Mutating a nanobody against a bacterial calpastatin

The target was calpastatin from Pseudomonadota: MGDLRRFVEAQAPVYATALAELKAGHKQSHWMWFVFPQLKALGRSSMAQFYGLHDLIEAHSYWSHPVLGPRLKECVLAVLEVPSKTAHEIFGSPDDLKFCSCLTLFEQVSPDECFGVALERFYGGRRDEKTMALSEDRPTR

The starting binder was a 115-residue nanobody: QVQLQESGGGLVQAGGSLRLSCAVSGIIFSLYVMYWYRQAPGKQRELVAIIAISGTTVYADSAKGRFTISRDNTKNTVYLQMDNLKPEDTAVYYCNAQTPSGSYWGQGTQVTVSS

In silico complex, binder last:
């Protein structure tokens, strides 16, 4: 479930700017909620609820989406190529925590992709424990 | 101080193979993600591959299926195995370490692939 069009529409006017800020190593404008999504249950604000991903099924759909998946990978690779900076120096607070949550979620979707590499570089290999716990509560079939 | 020293470059015919090495000293190698980049004459430096501490890898599209990054933490060395080389792979190849204290580069090793 979930209407991924909300992400495509939100990104359309700003994606080039967001990518340029990531390549420069300094987030300056407001796009975190829909460029690096996290689980809905992590936040209570209207933005966190609107752009939150419901569960691993929706995260998998996001990753498999022909626009959104490649863009997420492109953005994470851009961050991985920023020299010397910490996640806090790139994103500021609290967006550095949202980046960790996003990486943790998508590592579970695709374990052999760039997400774990970014967690190792920027967070010492630590995963977001709330995201891990919420993901483990998925019902079996 | 921090030193990264690449080796293993050279002249090779198309279809051939080379194995690059990058010896690292002055940092605790096992703590850091390692990168290979390359730069052809007149072009911007471009990512080739990344290897995480865990051994998880990421490859640029130009390298997928032909190149293999690996690391040996007991020798403080990262490797790039390059197979089925093409003339467009001709470049200076650099290893890179991204650490909290800085971004460190080797001096590079020339790879030249002839027709």
């Amino acid at each position: 479930m979930g209407d991924l069009r909300r992400f495509v529409e939100a990104q359309a006017p700003v994606y080039a700017t967001a990518l340029a800020e990531l390549k420069a190593g300094h987030k300056q404008s407001h796009w975190m909620w829909f460029v690096f999504p996290q689980l809905k249950a992590l936040g209570r604000s209207s933005m966190a609820q609107f752009y939150g991903l419901h569960d691993l099924i929706e995260a998998h759909s996001y990753w498999s989406h022909p626009v959104l998946g490649p863009r997420l990978k492109e953005c994470v690779l851009a961050v991985l190529e920023v020299p010397s900076k910490t996640a806090h120096e790139i994103f500021g607070s609290p967006d550095d925590l949202k980046f960790c949550s996003c990486l943790t979620l998508f590592e579970q979707v695709s374990p052999d992709e760039c997400f774990g590499v970014a967690l190792e570089r920027f967070y010492g290999g630590r995963r977001d424990e709330k995201t891990m716990a919420l993901s483990e509560d998925r019902p079996t079939r | 101080q921090v030193q990264l020293q690449e080796s293993g470059g050279g002249l090779v015919q198309a279809g051939g193979s080379l194995r690059l090495s990058c010896a690292v000293s002055g940092i605790i190698f096992s703590l850091y993600v390692m990168y290979w980049y390359r730069q052809a004459p007149g072009k911007q430096r471009e990512l080739v591959a990344i290897i995480a501490i865990s051994g998880t890898t990421v490859y640029a599209d130009s390298a997928k299926g032909r190149f293999t990054i690996s690391r040996d933490n007991t020798k403080n060395t990262v490797y790039l195995q390059m197979d089925n080389l093409k003339p467009e792979d001709t470049a200076v190849y650099y290893c890179n370490a991204q650490t909290p204290s800085g971004s460190y580069w080797g001096q590079g090793t020339q790879v030249t692939v002839s027709s």

The site comprised helices and adjoining loops around target Leu80 to Ser84 and Cys114 to Arg121. There, nonpolar Leu80, Pro83 and Val117 lay among charged Glu81, Glu120 and Arg121. Numbering is sequential along each chain and follows no antibody scheme.

None of these nanobodies was made or assayed; all structures and outcomes were computed. Each design added mutations to the incumbent, the best binder up to that point, and was compared with it.

Design 1. Tyr35 was mutated to Leu and Thr99 to His. The tyrosine had rested on target Leu80 and hydrogen-bonded to its backbone and to Arg121; the threonine had grazed Ser84. Computed binding went down sharply. Each new side chain only brushed Arg121, and binder Tyr37 and Gln98 lost hydrogen bonds too. Leucine, shorter and lacking a hydroxyl, probably could not stand in for tyrosine, although His99 may have contributed.

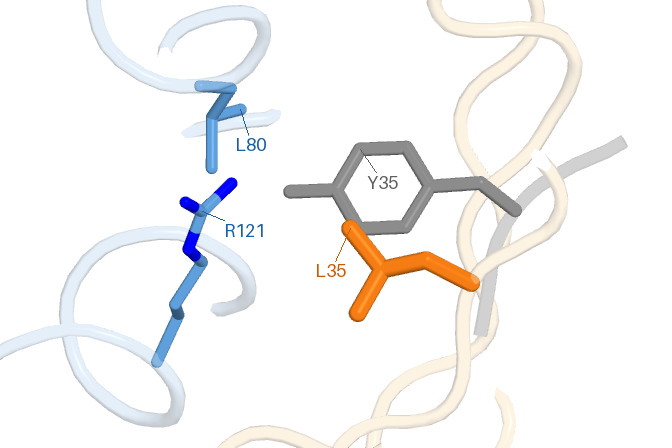
Tyr35 to Leu, with the old side chain gray, the new one orange, and target Leu80 and Arg121 blue. The close-ups each come from a single predicted structure, whose polar contacts are dashed; the text follows the consensus of the predictions, so the two can differ.

Design 2. The mutations were Gln98 to Met and Thr99 to Leu, in CDR3. Gln98 had lain against target Pro83 and Arg121 and hydrogen-bonded to the backbone of Ser84, a residue Thr99 grazed. The pair was predicted to weaken binding. Met98 kept the packing and reached target Glu81, while Leu99 remained peripheral. The likely cost was the backbone bond, which methionine's side chain cannot donate.

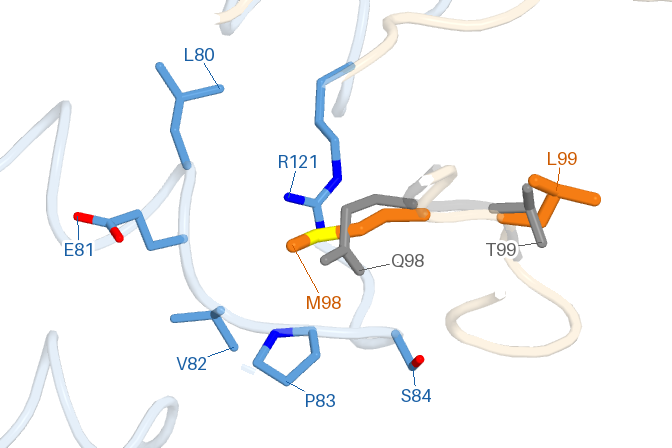
Gln98 to Met and Thr99 to Leu, with target Glu81, Pro83, Ser84 and Arg121.

Design 3. In CDR2, Thr56 was changed to Ile and Val58 to Ile. Both had touched target Val117, and Val58 also Cys114. This design outperformed the start in silico and became the incumbent. Keeping those contacts, Ile56 reached target Asp112 and Ile58 reached Leu77. Slightly larger aliphatic side chains plausibly covered this mostly nonpolar patch more fully.

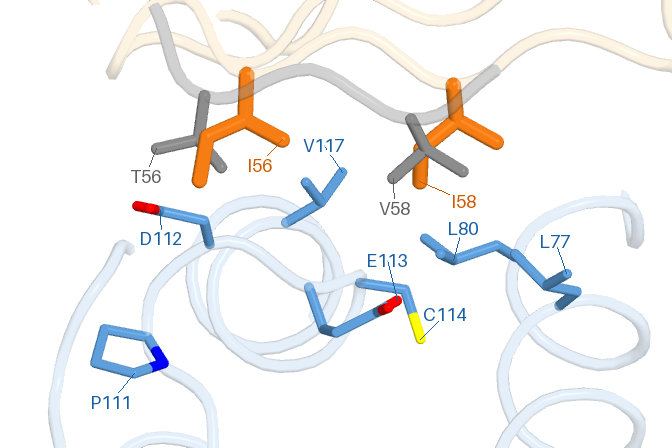
Thr56 to Ile and Val58 to Ile, with target Leu77, Asp112, Cys114 and Val117.

Design 4. Thr99 to Ile was paired with Pro100 to Phe. Thr99 now skimmed target Arg121, while the proline lay along Arg121, Phe122, Tyr123 and Gly124. The design was far inferior by the score, and no reliable binding pose emerged. Proline's compact, rigid ring may have shaped CDR3 to fit that stretch.

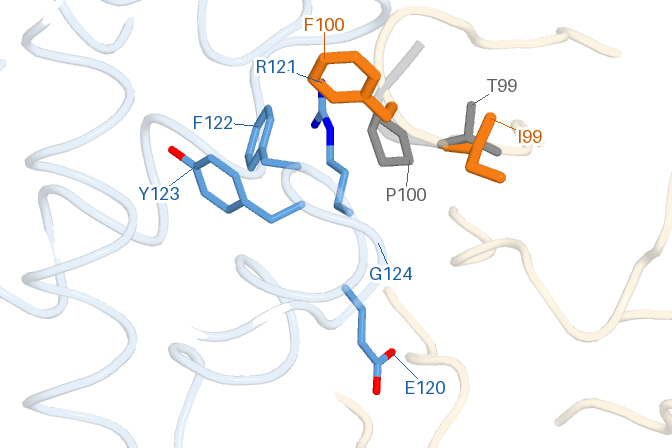
Thr99 to Ile and Pro100 to Phe, overlaid on the incumbent's pose beside target Glu120 through Gly124.

Design 5. This design combined Val33 to Ser, Ser54 to Tyr and Gln98 to Leu. Val33 had contacted target Glu120 and Arg121, the Ser54 backbone had hydrogen-bonded to Glu120, and Gln98 to Ser84 and Arg121. Computed binding fell steeply. The nanobody could not be placed with confidence, so lost packing, lost hydrogen bonds and added bulk all remained possible causes.

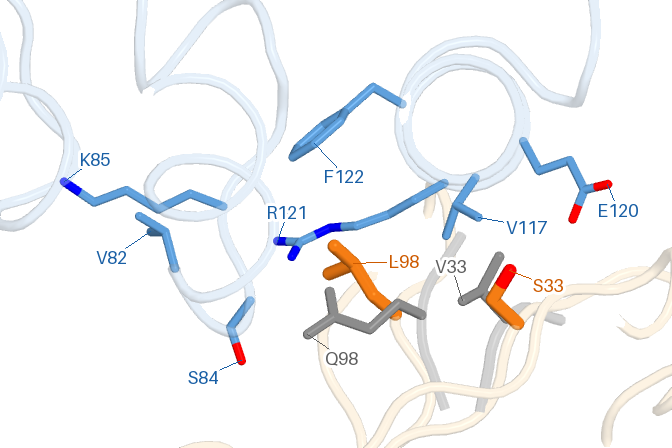
Val33 to Ser and Gln98 to Leu, set on the incumbent's pose with target Ser84, Glu120 and Arg121.

Design 6. Tyr35 was mutated to Phe, Ile53 to Tyr and Gln98 to Pro. The original residues had hydrogen-bonded to target Leu80, Glu120 and Ser84, respectively, and Tyr35 and Gln98 also to Arg121. The set was predicted to weaken binding greatly, and the pose was uncertain. Removing the hydroxyl and the amide probably deprived Arg121 and the target backbone of polar partners.

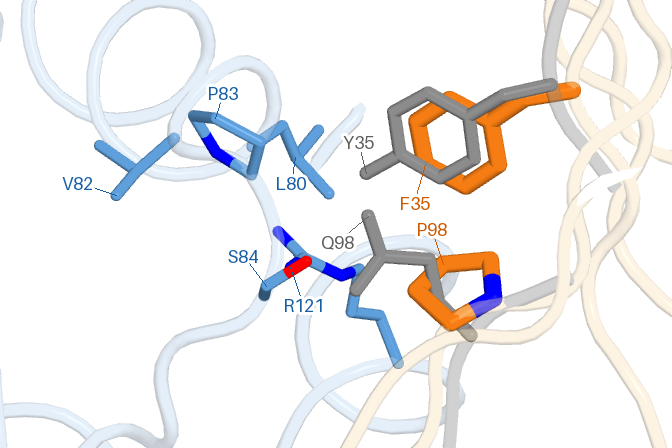
Tyr35 to Phe and Gln98 to Pro, with target Leu80, Ser84 and Arg121.

Design 7. Ile50 to Met accompanied Ser103 to Ile. Ile50 had lightly touched target Leu80 and Val117, and Ser103 had hydrogen-bonded to Ser84. The design underperformed badly in silico, giving no dependable pose. Isoleucine cannot replace serine's hydroxyl, which may explain part of the loss.

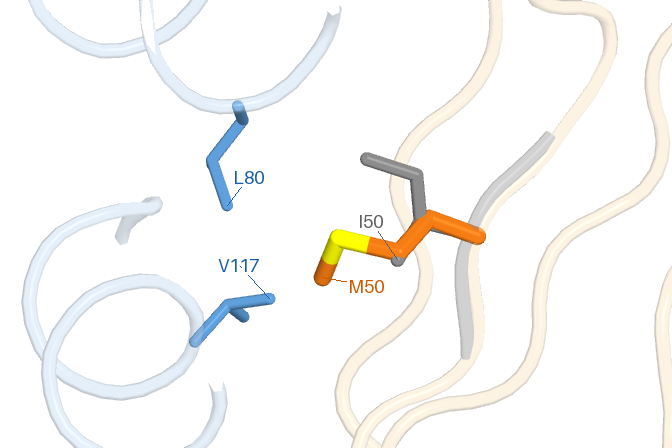
Ile50 to Met, overlaid on the incumbent's pose with target Leu80 and Val117.

Design 8. The mutations were Val33 to Asn and Ala52 to Val. Val33 had leaned on target Glu120 and Arg121, and Ala52 on Val117. Computed binding went far down, leaving the new contacts unresolved. Polar asparagine may have packed poorly, or valine may have crowded a space suited to a methyl group.

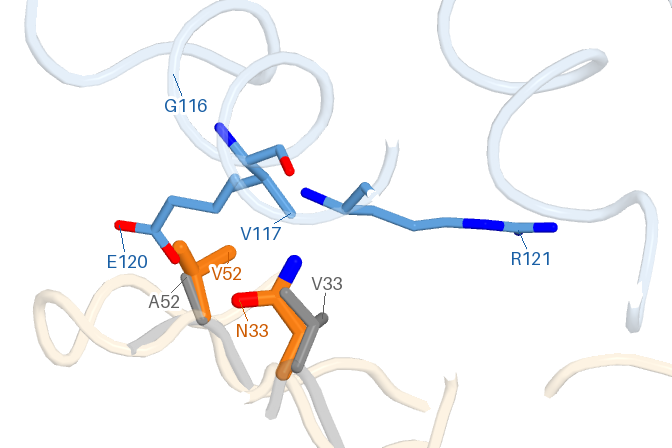
Val33 to Asn and Ala52 to Val, set on the incumbent's pose with target Val117, Glu120 and Arg121.

Design 9. Ala52 was changed to Leu and Ile56 to Leu. Both had met target Val117, and Ile56 also Asp112. The result was much inferior by the score and had no trustworthy pose. Since both positions stayed nonpolar, size or branching was the likelier problem.

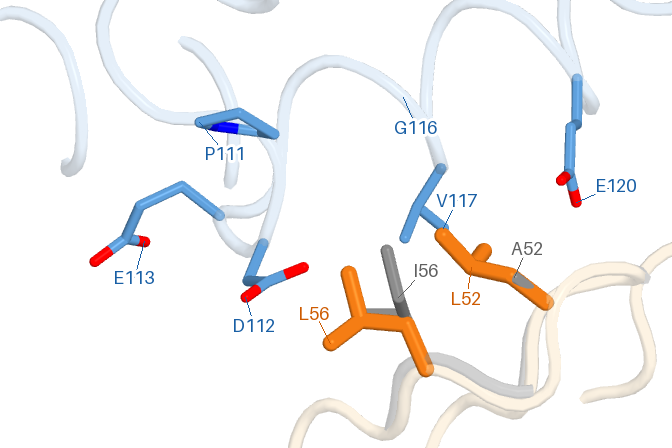
Ala52 to Leu and Ile56 to Leu, overlaid on the incumbent's pose with target Asp112 and Val117.

Design 10. Ser54 to Tyr was paired with Ser103 to Thr. The Ser54 backbone had hydrogen-bonded to target Glu120, and the Ser103 side chain to Ser84. The pair was predicted to weaken binding severely. Tyr54 scarcely reached Glu120, Thr103 touched Ser84 without bonding, and binder Gln98 lost its Ser84 bond. The added bulk apparently disturbed the hydrogen-bond geometry, even though hydroxyls remained.

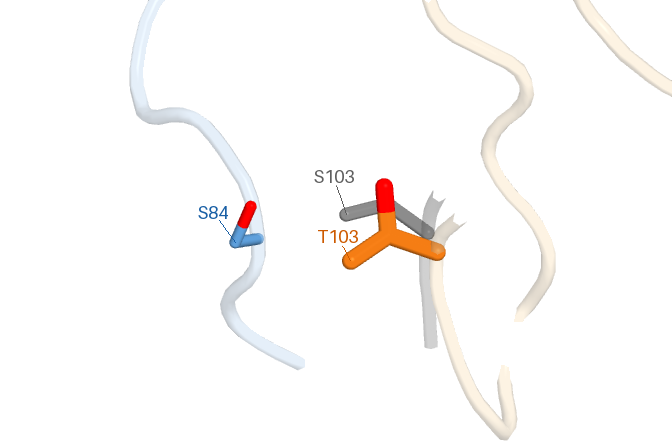
Ser103 to Thr, with target Ser84.

Design 11. Val33 was mutated to Phe and Ile56 to Ser. The valine had contacted target Glu120 and Arg121, the isoleucine Asp112 and Val117. Computed binding dropped sharply. Phe33 reached Val117, but the nanobody shifted: Ser56 only grazed that residue, binder Ala52 left it, and binder Lys64 approached the like-charged target Lys73. The ring may have displaced a binder that serine anchored less well.

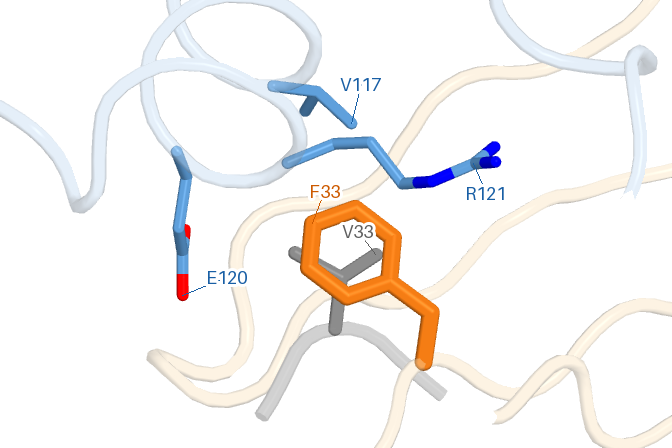
Val33 to Phe, with target Val117, Glu120 and Arg121.

Design 12. This design combined Ser54 to Thr, Ile56 to Thr and Pro100 to Glu. Ser54 had bonded to target Glu120, Ile56 had touched Asp112 and Val117, and Pro100 had lined Arg121 through Gly124. Computed binding was essentially unchanged, and the incumbent stayed. Thr54 bonded to Glu120, while Thr56 lost Asp112. Glu100 formed a salt bridge with target Arg126 and a backbone hydrogen bond with Arg121. Polar gains may have offset lost packing.

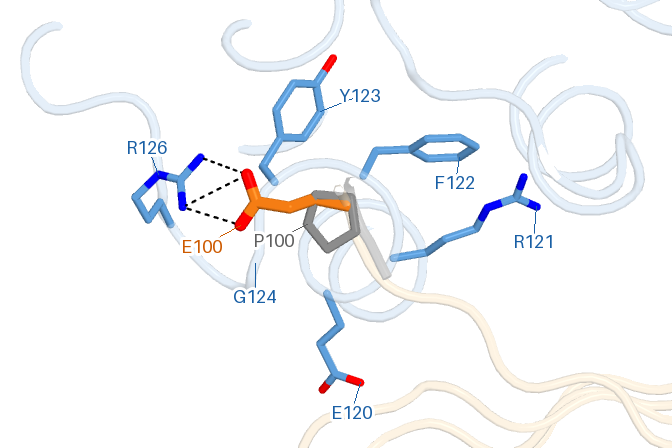
Pro100 to Glu, with target Arg121, Phe122, Tyr123 and Arg126.

Design 13. Tyr35 to His accompanied Ile58 to Val. Tyr35 had bridged target Leu80 and Arg121, and Ile58 had covered Leu77, Cys114 and Val117. The design underperformed heavily in silico and could not be reliably positioned. Because valine had served in the starting design, suspicion fell mainly on histidine, perhaps too short to bridge those residues.

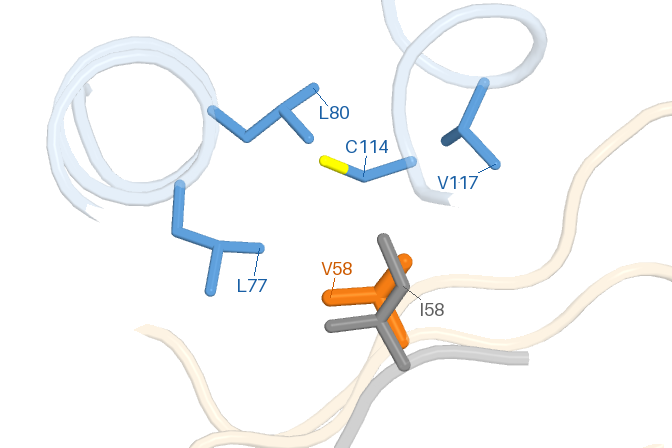
Ile58 to Val, with target Leu77, Leu80, Cys114 and Val117.

Design 14. The mutations were Tyr35 to Trp, Ile53 to Tyr and Ser103 to Asn. Tyr35 had hydrogen-bonded to target Leu80 and Arg121, the Ile53 backbone to Glu120, and Ser103 to Ser84. Computed binding went down steeply, and no credible pose was found. These larger side chains can all form hydrogen bonds, but their shapes probably did not all fit.

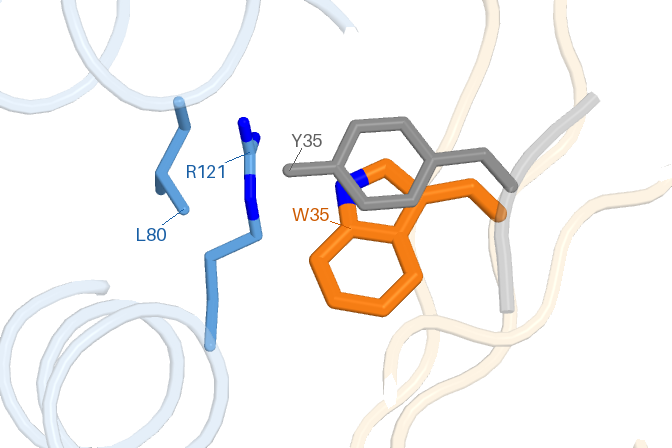
Tyr35 to Trp, with target Leu80 and Arg121.

Design 15. Ile50 was changed to Tyr and Ile58 to Phe. Ile50 had skimmed target Leu80 and Val117, while Ile58 had rested on Leu77, Cys114 and Val117. The design was far inferior by the score, with its placement unresolved. Aromatic rings may have overfilled the space above this patch.

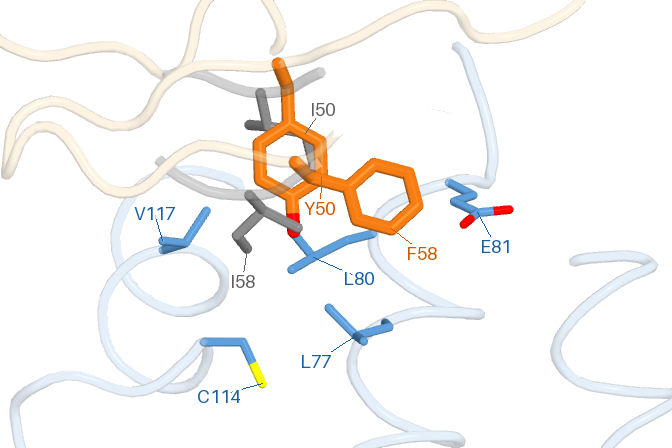
Ile50 to Tyr and Ile58 to Phe, with target Leu77, Leu80, Cys114 and Val117.

Design 16. Ile53 to Arg was paired with Ser101 to Tyr. Ile53 had lain against target Glu120, bonding through its own backbone, and Ser101 had grazed Thr86. The pair was predicted to strengthen binding and was carried forward. Arg53 kept the Glu120 contacts and hydrogen-bonded to the backbone of target Gly124, whereas Tyr101 found no consistent partner. Arginine's reach may have helped, although neither mutation was tried alone.

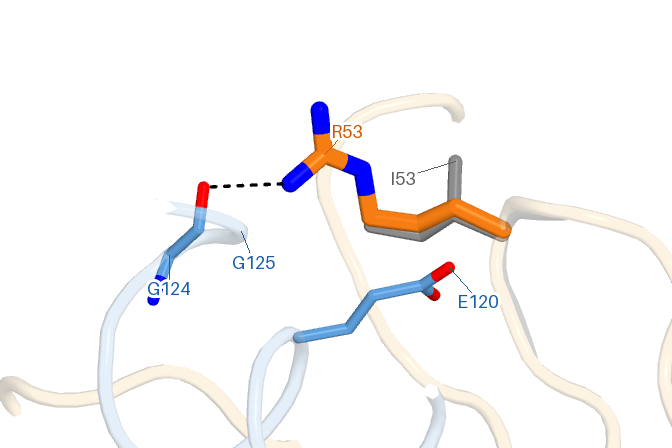
Ile53 to Arg, with target Glu120, Gly124 and Gly125.

Design 17. This design combined Arg53 to Ser, Thr99 to Arg and Gly102 to Asp. Arg53 had bonded to target Glu120 and Gly124, Thr99 had brushed Arg121, and Gly102 had made no lasting contact. Computed binding went up, giving a new incumbent. Ser53 gave up Gly124 but bonded to Glu120 through both backbone and hydroxyl, plausibly a good match for a carboxylate. Binder Tyr101 settled against target Thr86. Arg99 only brushed Arg121 and Asp102 had no stable partner, so contacts did not explain any part they played.

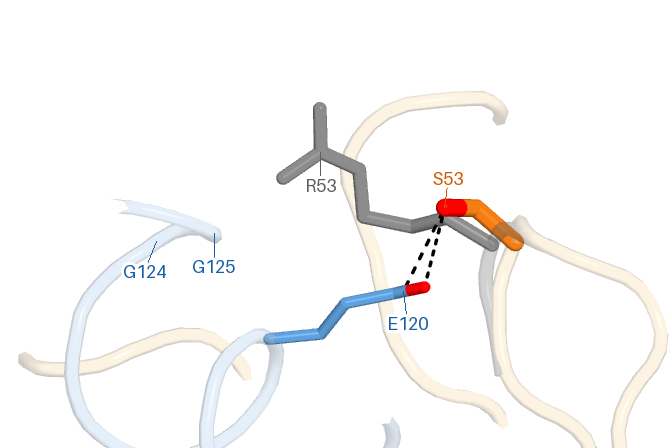
Arg53 to Ser, with target Glu120, Gly124 and Gly125.

Design 17 was the best overall, far superior to the start by the score, with a confidently predicted interface. It carried Ile53 to Ser, Thr56 to Ile, Val58 to Ile, Thr99 to Arg, Ser101 to Tyr and Gly102 to Asp.

Its sequence was: QVQLQESGGGLVQAGGSLRLSCAVSGIIFSLYVMYWYRQAPGKQRELVAIIASSGITIYADSAKGRFTISRDNTKNTVYLQMDNLKPEDTAVYYCNAQRPYDSYWGQGTQVTVSS

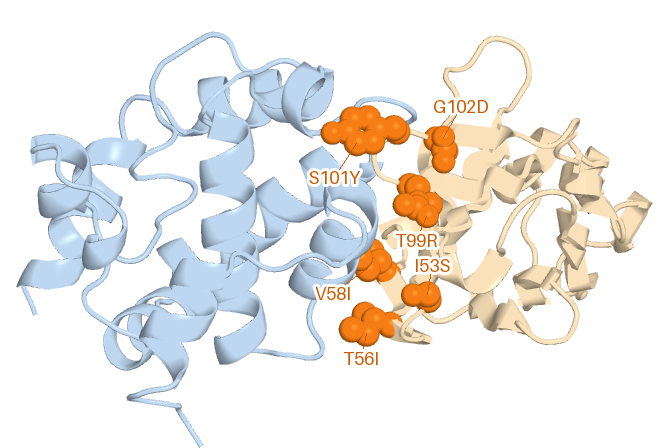
The final complex, with the target pale blue, the binder pale orange and side chains that differ from the start as orange spheres.

Against this target, the predictions favored closely fitted hydrogen bonds beside moderate aliphatic packing. Binder Tyr35 and Gln98 supplied a hydroxyl and an amide to the target backbone at Leu80 and Ser84, and both lay against target Arg121. Small hydroxyl side chains suited binder positions 53 and 54, facing target Glu120, and serine suited position 103, facing target Ser84. The target's Leu77, Cys114 and Val117 patch was best served by isoleucines at binder positions 56 and 58, with compact Ala52 and Val33 nearby. Binder Pro100 fitted target Arg121 through Gly124, although glutamate was tolerated in one combination.

The predictions disfavored designs that replaced binder Val33, Tyr35, Gln98 or Ser103, enlarged Ala52, or put aromatic rings at positions 50, 54 or 58. Because mutations always came in groups, these preferences for individual positions remain inferences.